# A nanobody against a HicB family antitoxin

The target is a HicB family antitoxin from Chloroflexota, and the sequence shown may be just one domain of it. The binding site centers on β-strands with exposed hydrophobic side chains, bordered by acidic loops and stretches of helix.

Target sequence: MADVAINAPLVEEGPPVPPEIAAQVEAYLRKPYHKVISGDADEGFLVQVVELPGCMTAAETEAEAIAQLPEAMTLWLEVMLLDGNPIPEADRDPAYSGRLHVRMPKSLHERLVKQADREGTSLNQWVVSLLSLGAGGAD

Starting nanobody, 117 residues: QVQLQESGGGLVQAGGSLRLSCAASGSLSDFILLGWYRQAPGKQRELVAVIFRGEIDYADSVKGRFTISRDNAKNTVYLQMDSLRPEDTAVYYCNAVLRRGPGNNYWGQGTQVTVSS

Folding the sequences together gives this model.
Amino acid sequence: MADVAINAPLVEEGPPVPPEIAAQVEAYLRKPYHKVISGDADEGFLVQVVELPGCMTAAETEAEAIAQLPEAMTLWLEVMLLDGNPIPEADRDPAYSGRLHVRMPKSLHERLVKQADREGTSLNQWVVSLLSLGAGGAD
Amino acid sequence: QVQLQESGGGLVQAGGSLRLSCAASGSLSDFILLGWYRQAPGKQRELVAVIFRGEIDYADSVKGRFTISRDNAKNTVYLQMDSLRPEDTAVYYCNAVLRRGPGNNYWGQGTQVTVSS
């Protein structure tokens, strides 16, 4: 009888999870899940993991929201794994060409350009660094 | 710390209606997103309805049958479910995301909706 609590609140998880669950979470964090950023500076920014329904976080800036995403993914994955729920696979595009077309708010586009300029890097490299962090690649 | 509590689930015949409520312990205006998700046994959790920046959106499977709404005075989000079908059977979860701060994505404990044929 593996009838675990279905409704464990994500907010109330404090203690460490079993080592096997922690290892699975680490593996999932490295997978190439897709992320969408929505919003503006007036109401805030939301980052959602496309394949993981309800896996999301928000902040006053795009960079903060992206930086918060690994923690949000960890909590989401822990709840699902502890409940025995299936974890959706990262969507497999027909070919992993390294090219991605993303539609975004004009305000996000402007911020990314300005941030890249401040960091002394190309827009592409800046965006890739943020996406790598959000995908859990910043071990 | 935000708490979300769902109510209104239960057993209903196909074609019937239910209204789910989600009471929040804080002001609804503090959230960038308010929504309902559902999960049937052995299936992935899926979006049902969402209020994001004042805009409402629905999963295609429930458009025209379900209505999300909010009452700011009661700090409560509702899901009116009409013309229920057996495939709507699931645990329904209230979801809310604060505009800022780590750990700002909150879920209720869920309420079971069972639609019999």

All structures and binding outcomes here are computed, not measured. Numbering runs sequentially along each chain and follows no antibody scheme. Mutations are always in the nanobody, and each mutant is built on and compared with the template, the best design so far.

## The acidic loop and neighboring strands

The first mutant is R53K/N104S. In CDR2, R53 lies against target G39 and E43 and forms salt bridges with D40 and E43. In CDR3, N104 hydrogen bonds to target T57 and the backbone of A58. The predicted verdict is a severely impaired binder, with no reliable placement on the target. Lysine keeps the charge, while serine may be too short to replace the asparagine's bonds, but this pair cannot separate the effects.

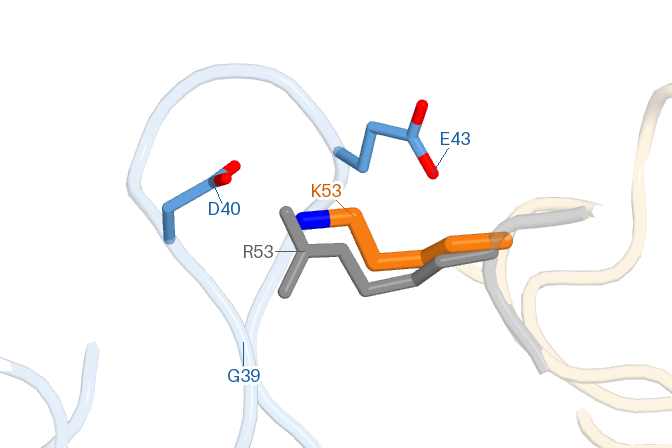
R53K laid onto the template's pose near target G39, D40 and E43, with the old side chain gray, the new one orange and target residues blue. Throughout, dashed lines are the polar contacts of just the one model drawn; some don't hold up in repeat predictions, and the text doesn't count them.

Next comes I32R/N104S. The CDR1 residue I32 rests on target G44, F45 and L46, and N104 bonds to the T57–A58 strand. Predicted binding is far weaker, and again no clear complex emerges. Arginine brings charge to a largely nonpolar contact, although N104S, shared with the previous mutant, could explain both results.

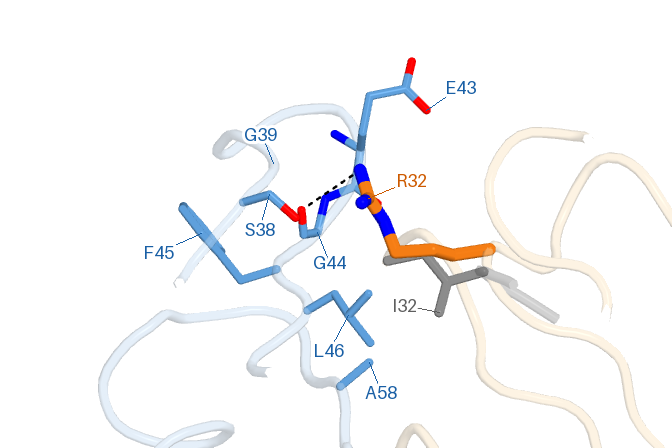
I32R with target S38, G39, E43, G44, F45, L46 and A58.

R53S/V97F changes the arginine paired with target D40 and E43, along with a CDR3 valine that sits on target L46 and M56. For modelled binding, the combination is very harmful and leaves the pose uncertain. Serine cannot form salt bridges and phenylalanine may crowd the strands, so either could be responsible.

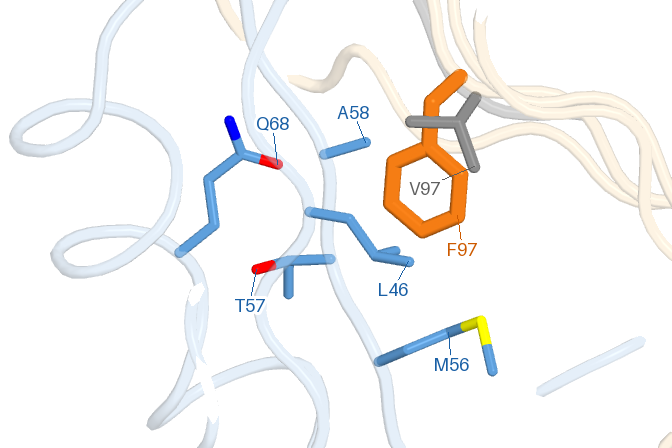
V97F with target L46, M56, T57, A58 and Q68.

In R99K/G101E, both mutations fall in CDR3. R99 forms a salt bridge with target E43, hydrogen bonds to its backbone and pairs main chain to main chain with A59. G101 only grazes target T57, A58 and Q68. The prediction is a greatly impaired binder without a settled pose. Lysine offers fewer hydrogen bond donors than arginine, while glutamate restricts the loop and adds negative charge near an acidic surface. Both may contribute.

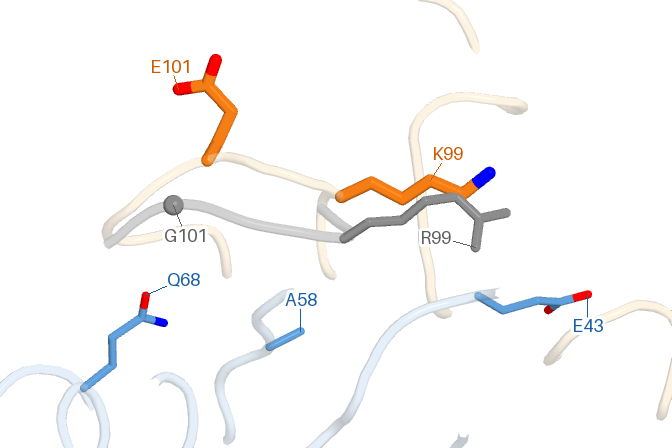
R99K/G101E laid onto the template's pose, with target E43, A58 and Q68.

## In and around the hydrophobic center

I56F/L98A alters nanobody I56, a CDR2 residue with no lasting target contact, and L98, which just brushes target A58. Predicted binding is stronger, and this mutant becomes the template. F56 still makes no consistent contact, A98 remains marginal, and the main-chain bond from R99 to target A59 is lost. The contacts do not explain the gain, and neither mutation can be credited alone.

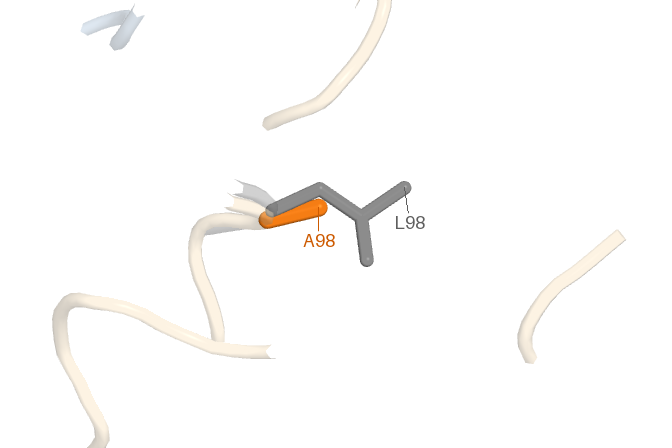
L98A, with no target residue close enough to be drawn.

V97F is now tested by itself. In this template, V97 nestles against target L46, M56 and T57. The mutation is predicted to be very harmful to binding, and the nanobody finds no dependable position. The likely cause is size: an aromatic ring does not fit where a small branched side chain did. This could also account for the R53S/V97F result.

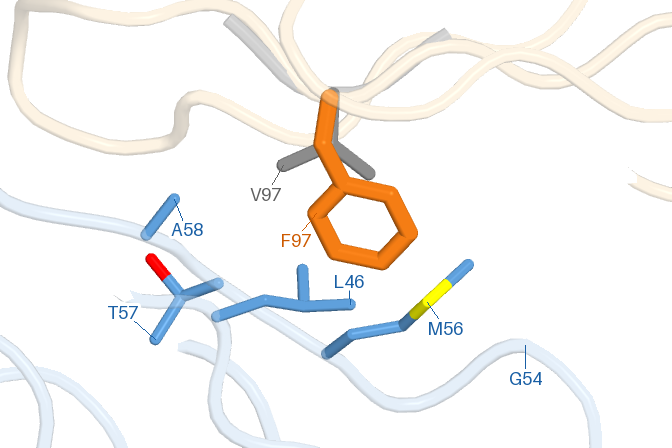
V97F laid onto the template's pose, with target L46, G54, M56, T57 and A58.

L33I/P102R combines a CDR1 change at a leucine touching target M56 with a CDR3 change at a proline that skims target Q68 and E71. The computed verdict is an improved binder, and both mutations enter the template. I33 contacts target L46 as well as M56, and R102 forms a salt bridge with target E71. The R99 bond to target A59 returns, while nanobody Y37 loses contact with target M56. Broader hydrophobic packing and the new charge pair are both plausible sources of the gain.

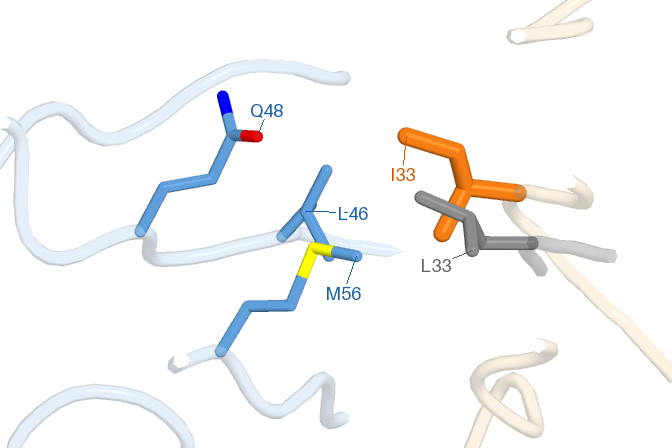
L33I with target L46, Q48 and M56.

## The polar contacts of CDR3 and CDR2

G101Q/R102H replaces the glycine lying lightly against target A58 and Q68 and the arginine paired with target E71. Modelled binding is much weaker, with no well-defined complex. Histidine is shorter than arginine and mostly uncharged, but earlier templates bound in the models without this salt bridge. The loss of glycine may therefore matter too.

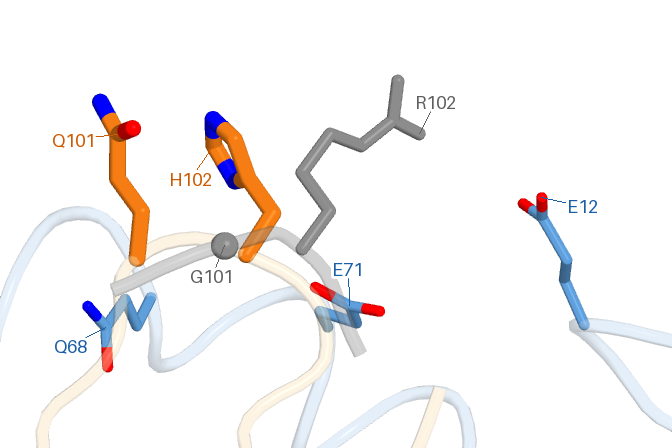
G101Q/R102H with target E12, Q68 and E71.

The following mutant carries only R53K. Here R53 touches target G39 and forms salt bridges with D40 and E43. For predicted binding, the change is inconsequential, and the template stays. K53 retains only the bridge to target D40, suggesting that the other contacts add little. This also points to N104S as the likelier problem in R53K/N104S, although the template has since changed.

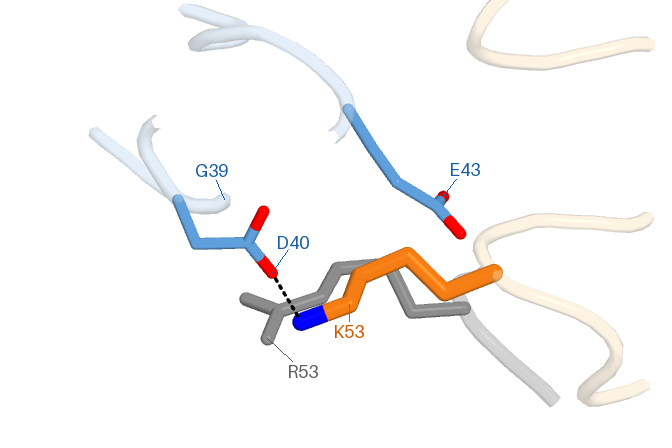
R53K with target G39, D40 and E43.

N104I changes the asparagine that hydrogen bonds to target T57 and the backbone of A58. The predicted verdict is a badly impaired binder whose placement is unresolved. Isoleucine is similar in size, but its side chain cannot hydrogen bond. Together with the serine mutants, this suggests that the position needs both the polarity and the reach of the amide.

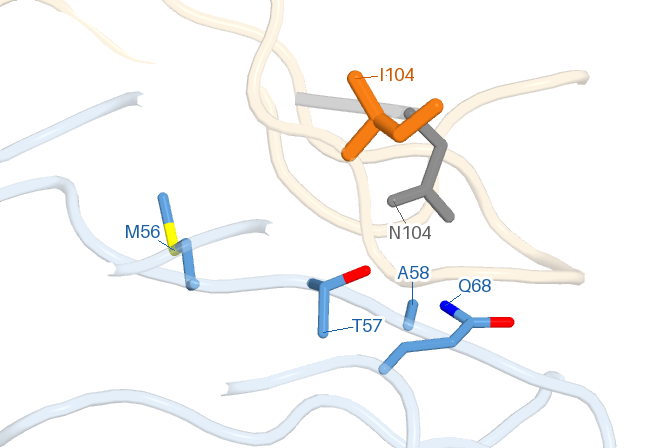
N104I laid onto the template's pose, with target M56, T57, A58 and Q68.

F52Y adds a hydroxyl to the CDR2 ring that lies on target S38 and L46. Binding is predicted to be stronger, and the template takes on Y52. The tyrosine keeps both packing contacts and gains a hydrogen bond to target S38, though nanobody V97 no longer rests on target L46. Tyrosine probably suits this spot because it meets a hydrophobic surface and a polar neighbor at once.

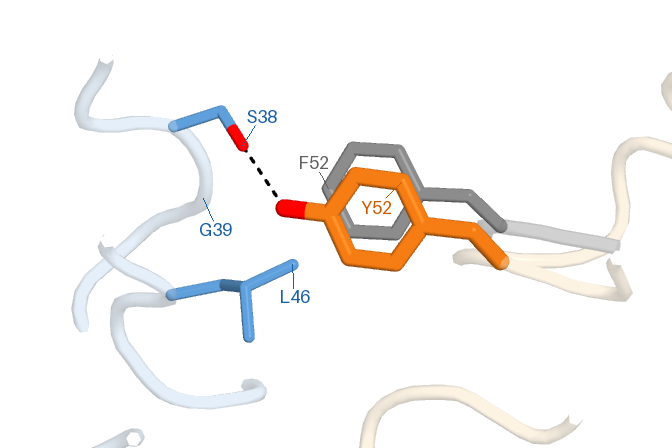
F52Y with target S38, G39 and L46.

R102N/N105M alters the arginine paired with target E71 and a CDR3 asparagine that hydrogen bonds to the backbone of target G54 and M56. For computed binding, the pair is very harmful, and no convincing complex forms. Asparagine lacks the charge for a salt bridge, and methionine cannot stand in for an amide against the target's backbone. Their separate costs are unknown.

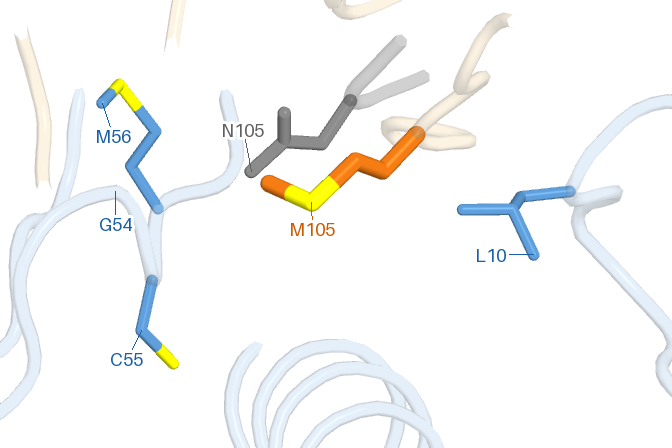
N105M with target L10, G54, C55 and M56.

## The edges facing D40 and E71

In R53K/G103F, the starting points are R53, now bridging only to target D40, and G103, which scarcely reaches target E71. The prediction is an equivalent binder, so the template is unchanged. K53 keeps the salt bridge, and F103 spreads against target E12, E13, E71 and L75. This added contact brings no clear gain, perhaps because the ring meets mostly charged residues that prefer water.

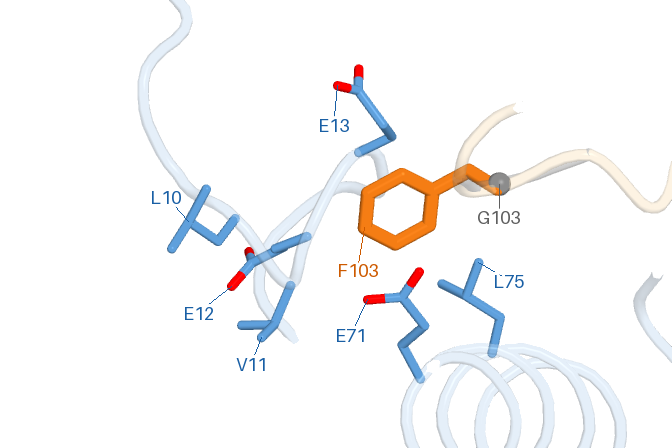
G103F with target L10, V11, E12, E13, E71 and L75.

G101T/R102Q changes the glycine close to target A58 and Q68 and the arginine bridging to target E71. Predicted binding is far weaker, and the model cannot place the nanobody with confidence. Glutamine removes the charge, and branched threonine may strain the loop. Every mutant that replaces G101 fares poorly, but each also changes an arginine, so the glycine's role remains an inference.

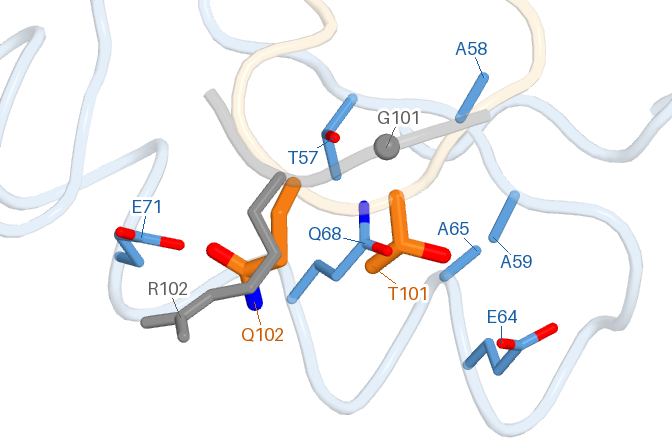
G101T/R102Q laid onto the template's pose, with target T57, A58, A59, E64, A65, Q68 and E71.

R53K is tested alone again, now on the template containing Y52, where R53 pairs with target D40. For modelled binding, it makes no real difference, and arginine stays. K53 forms the same salt bridge, so either positive side chain appears adequate.

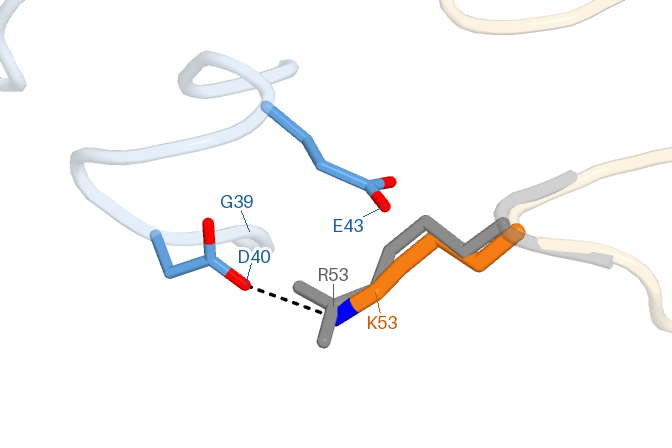
R53K on the Y52 template, with target G39, D40 and E43.

## What this target wants from a binder

The best design carries L33I/F52Y/I56F/L98A/P102R. It is predicted to bind far better than the starting nanobody, and its interface is modelled with confidence.

Final sequence: QVQLQESGGGLVQAGGSLRLSCAASGSLSDFIILGWYRQAPGKQRELVAVIYRGEFDYADSVKGRFTISRDNAKNTVYLQMDSLRPEDTAVYYCNAVARRGRGNNYWGQGTQVTVSS

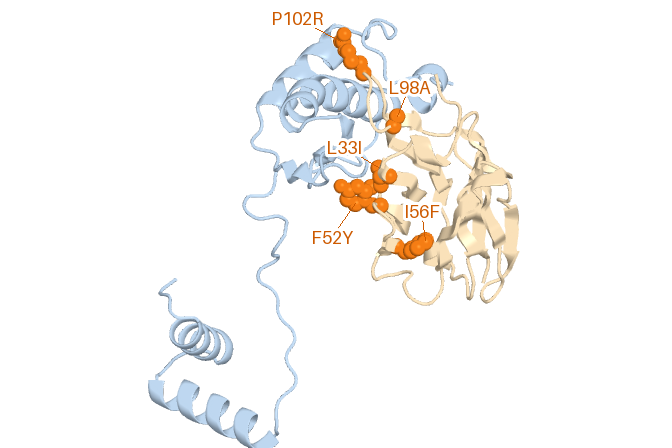
The whole final complex, with the target pale blue, the nanobody pale orange and side chains that differ from the start as orange spheres.

At the center, the predictions favor compact hydrophobic side chains over target L46 and M56, supplied by nanobody I32, I33 and V97. Next to them, tyrosine at position 52 combines packing with a hydrogen bond to target S38. Along the target's G54–A59 stretch they favor keeping the hydrogen bonds of N104 and N105, with the more direct evidence for N104.

Around the rim, the predictions favor positive charge. Arginine or lysine at 53 meets target D40, R100 meets E60, and R102 meets E71, while R99 bonds to the backbone of target E43 and A59. Nanobody framework residues Y37, Q39, Q44, R45 and W107 extend the interface over target P53, G54, M80, N85, P86 and P88. These five and R100 are never mutated, so their importance is untested. F56 and A98 are favored as a pair, for reasons the contacts do not reveal.

The clearest changes to avoid are a bulky ring at 97 and a nonpolar replacement for N104. The predictions also disfavor N104S, I32R and the replacements tried at R99, G101, R102 and N105, though only in double mutants. An aromatic ring at 103 is tolerated but brings no predicted benefit.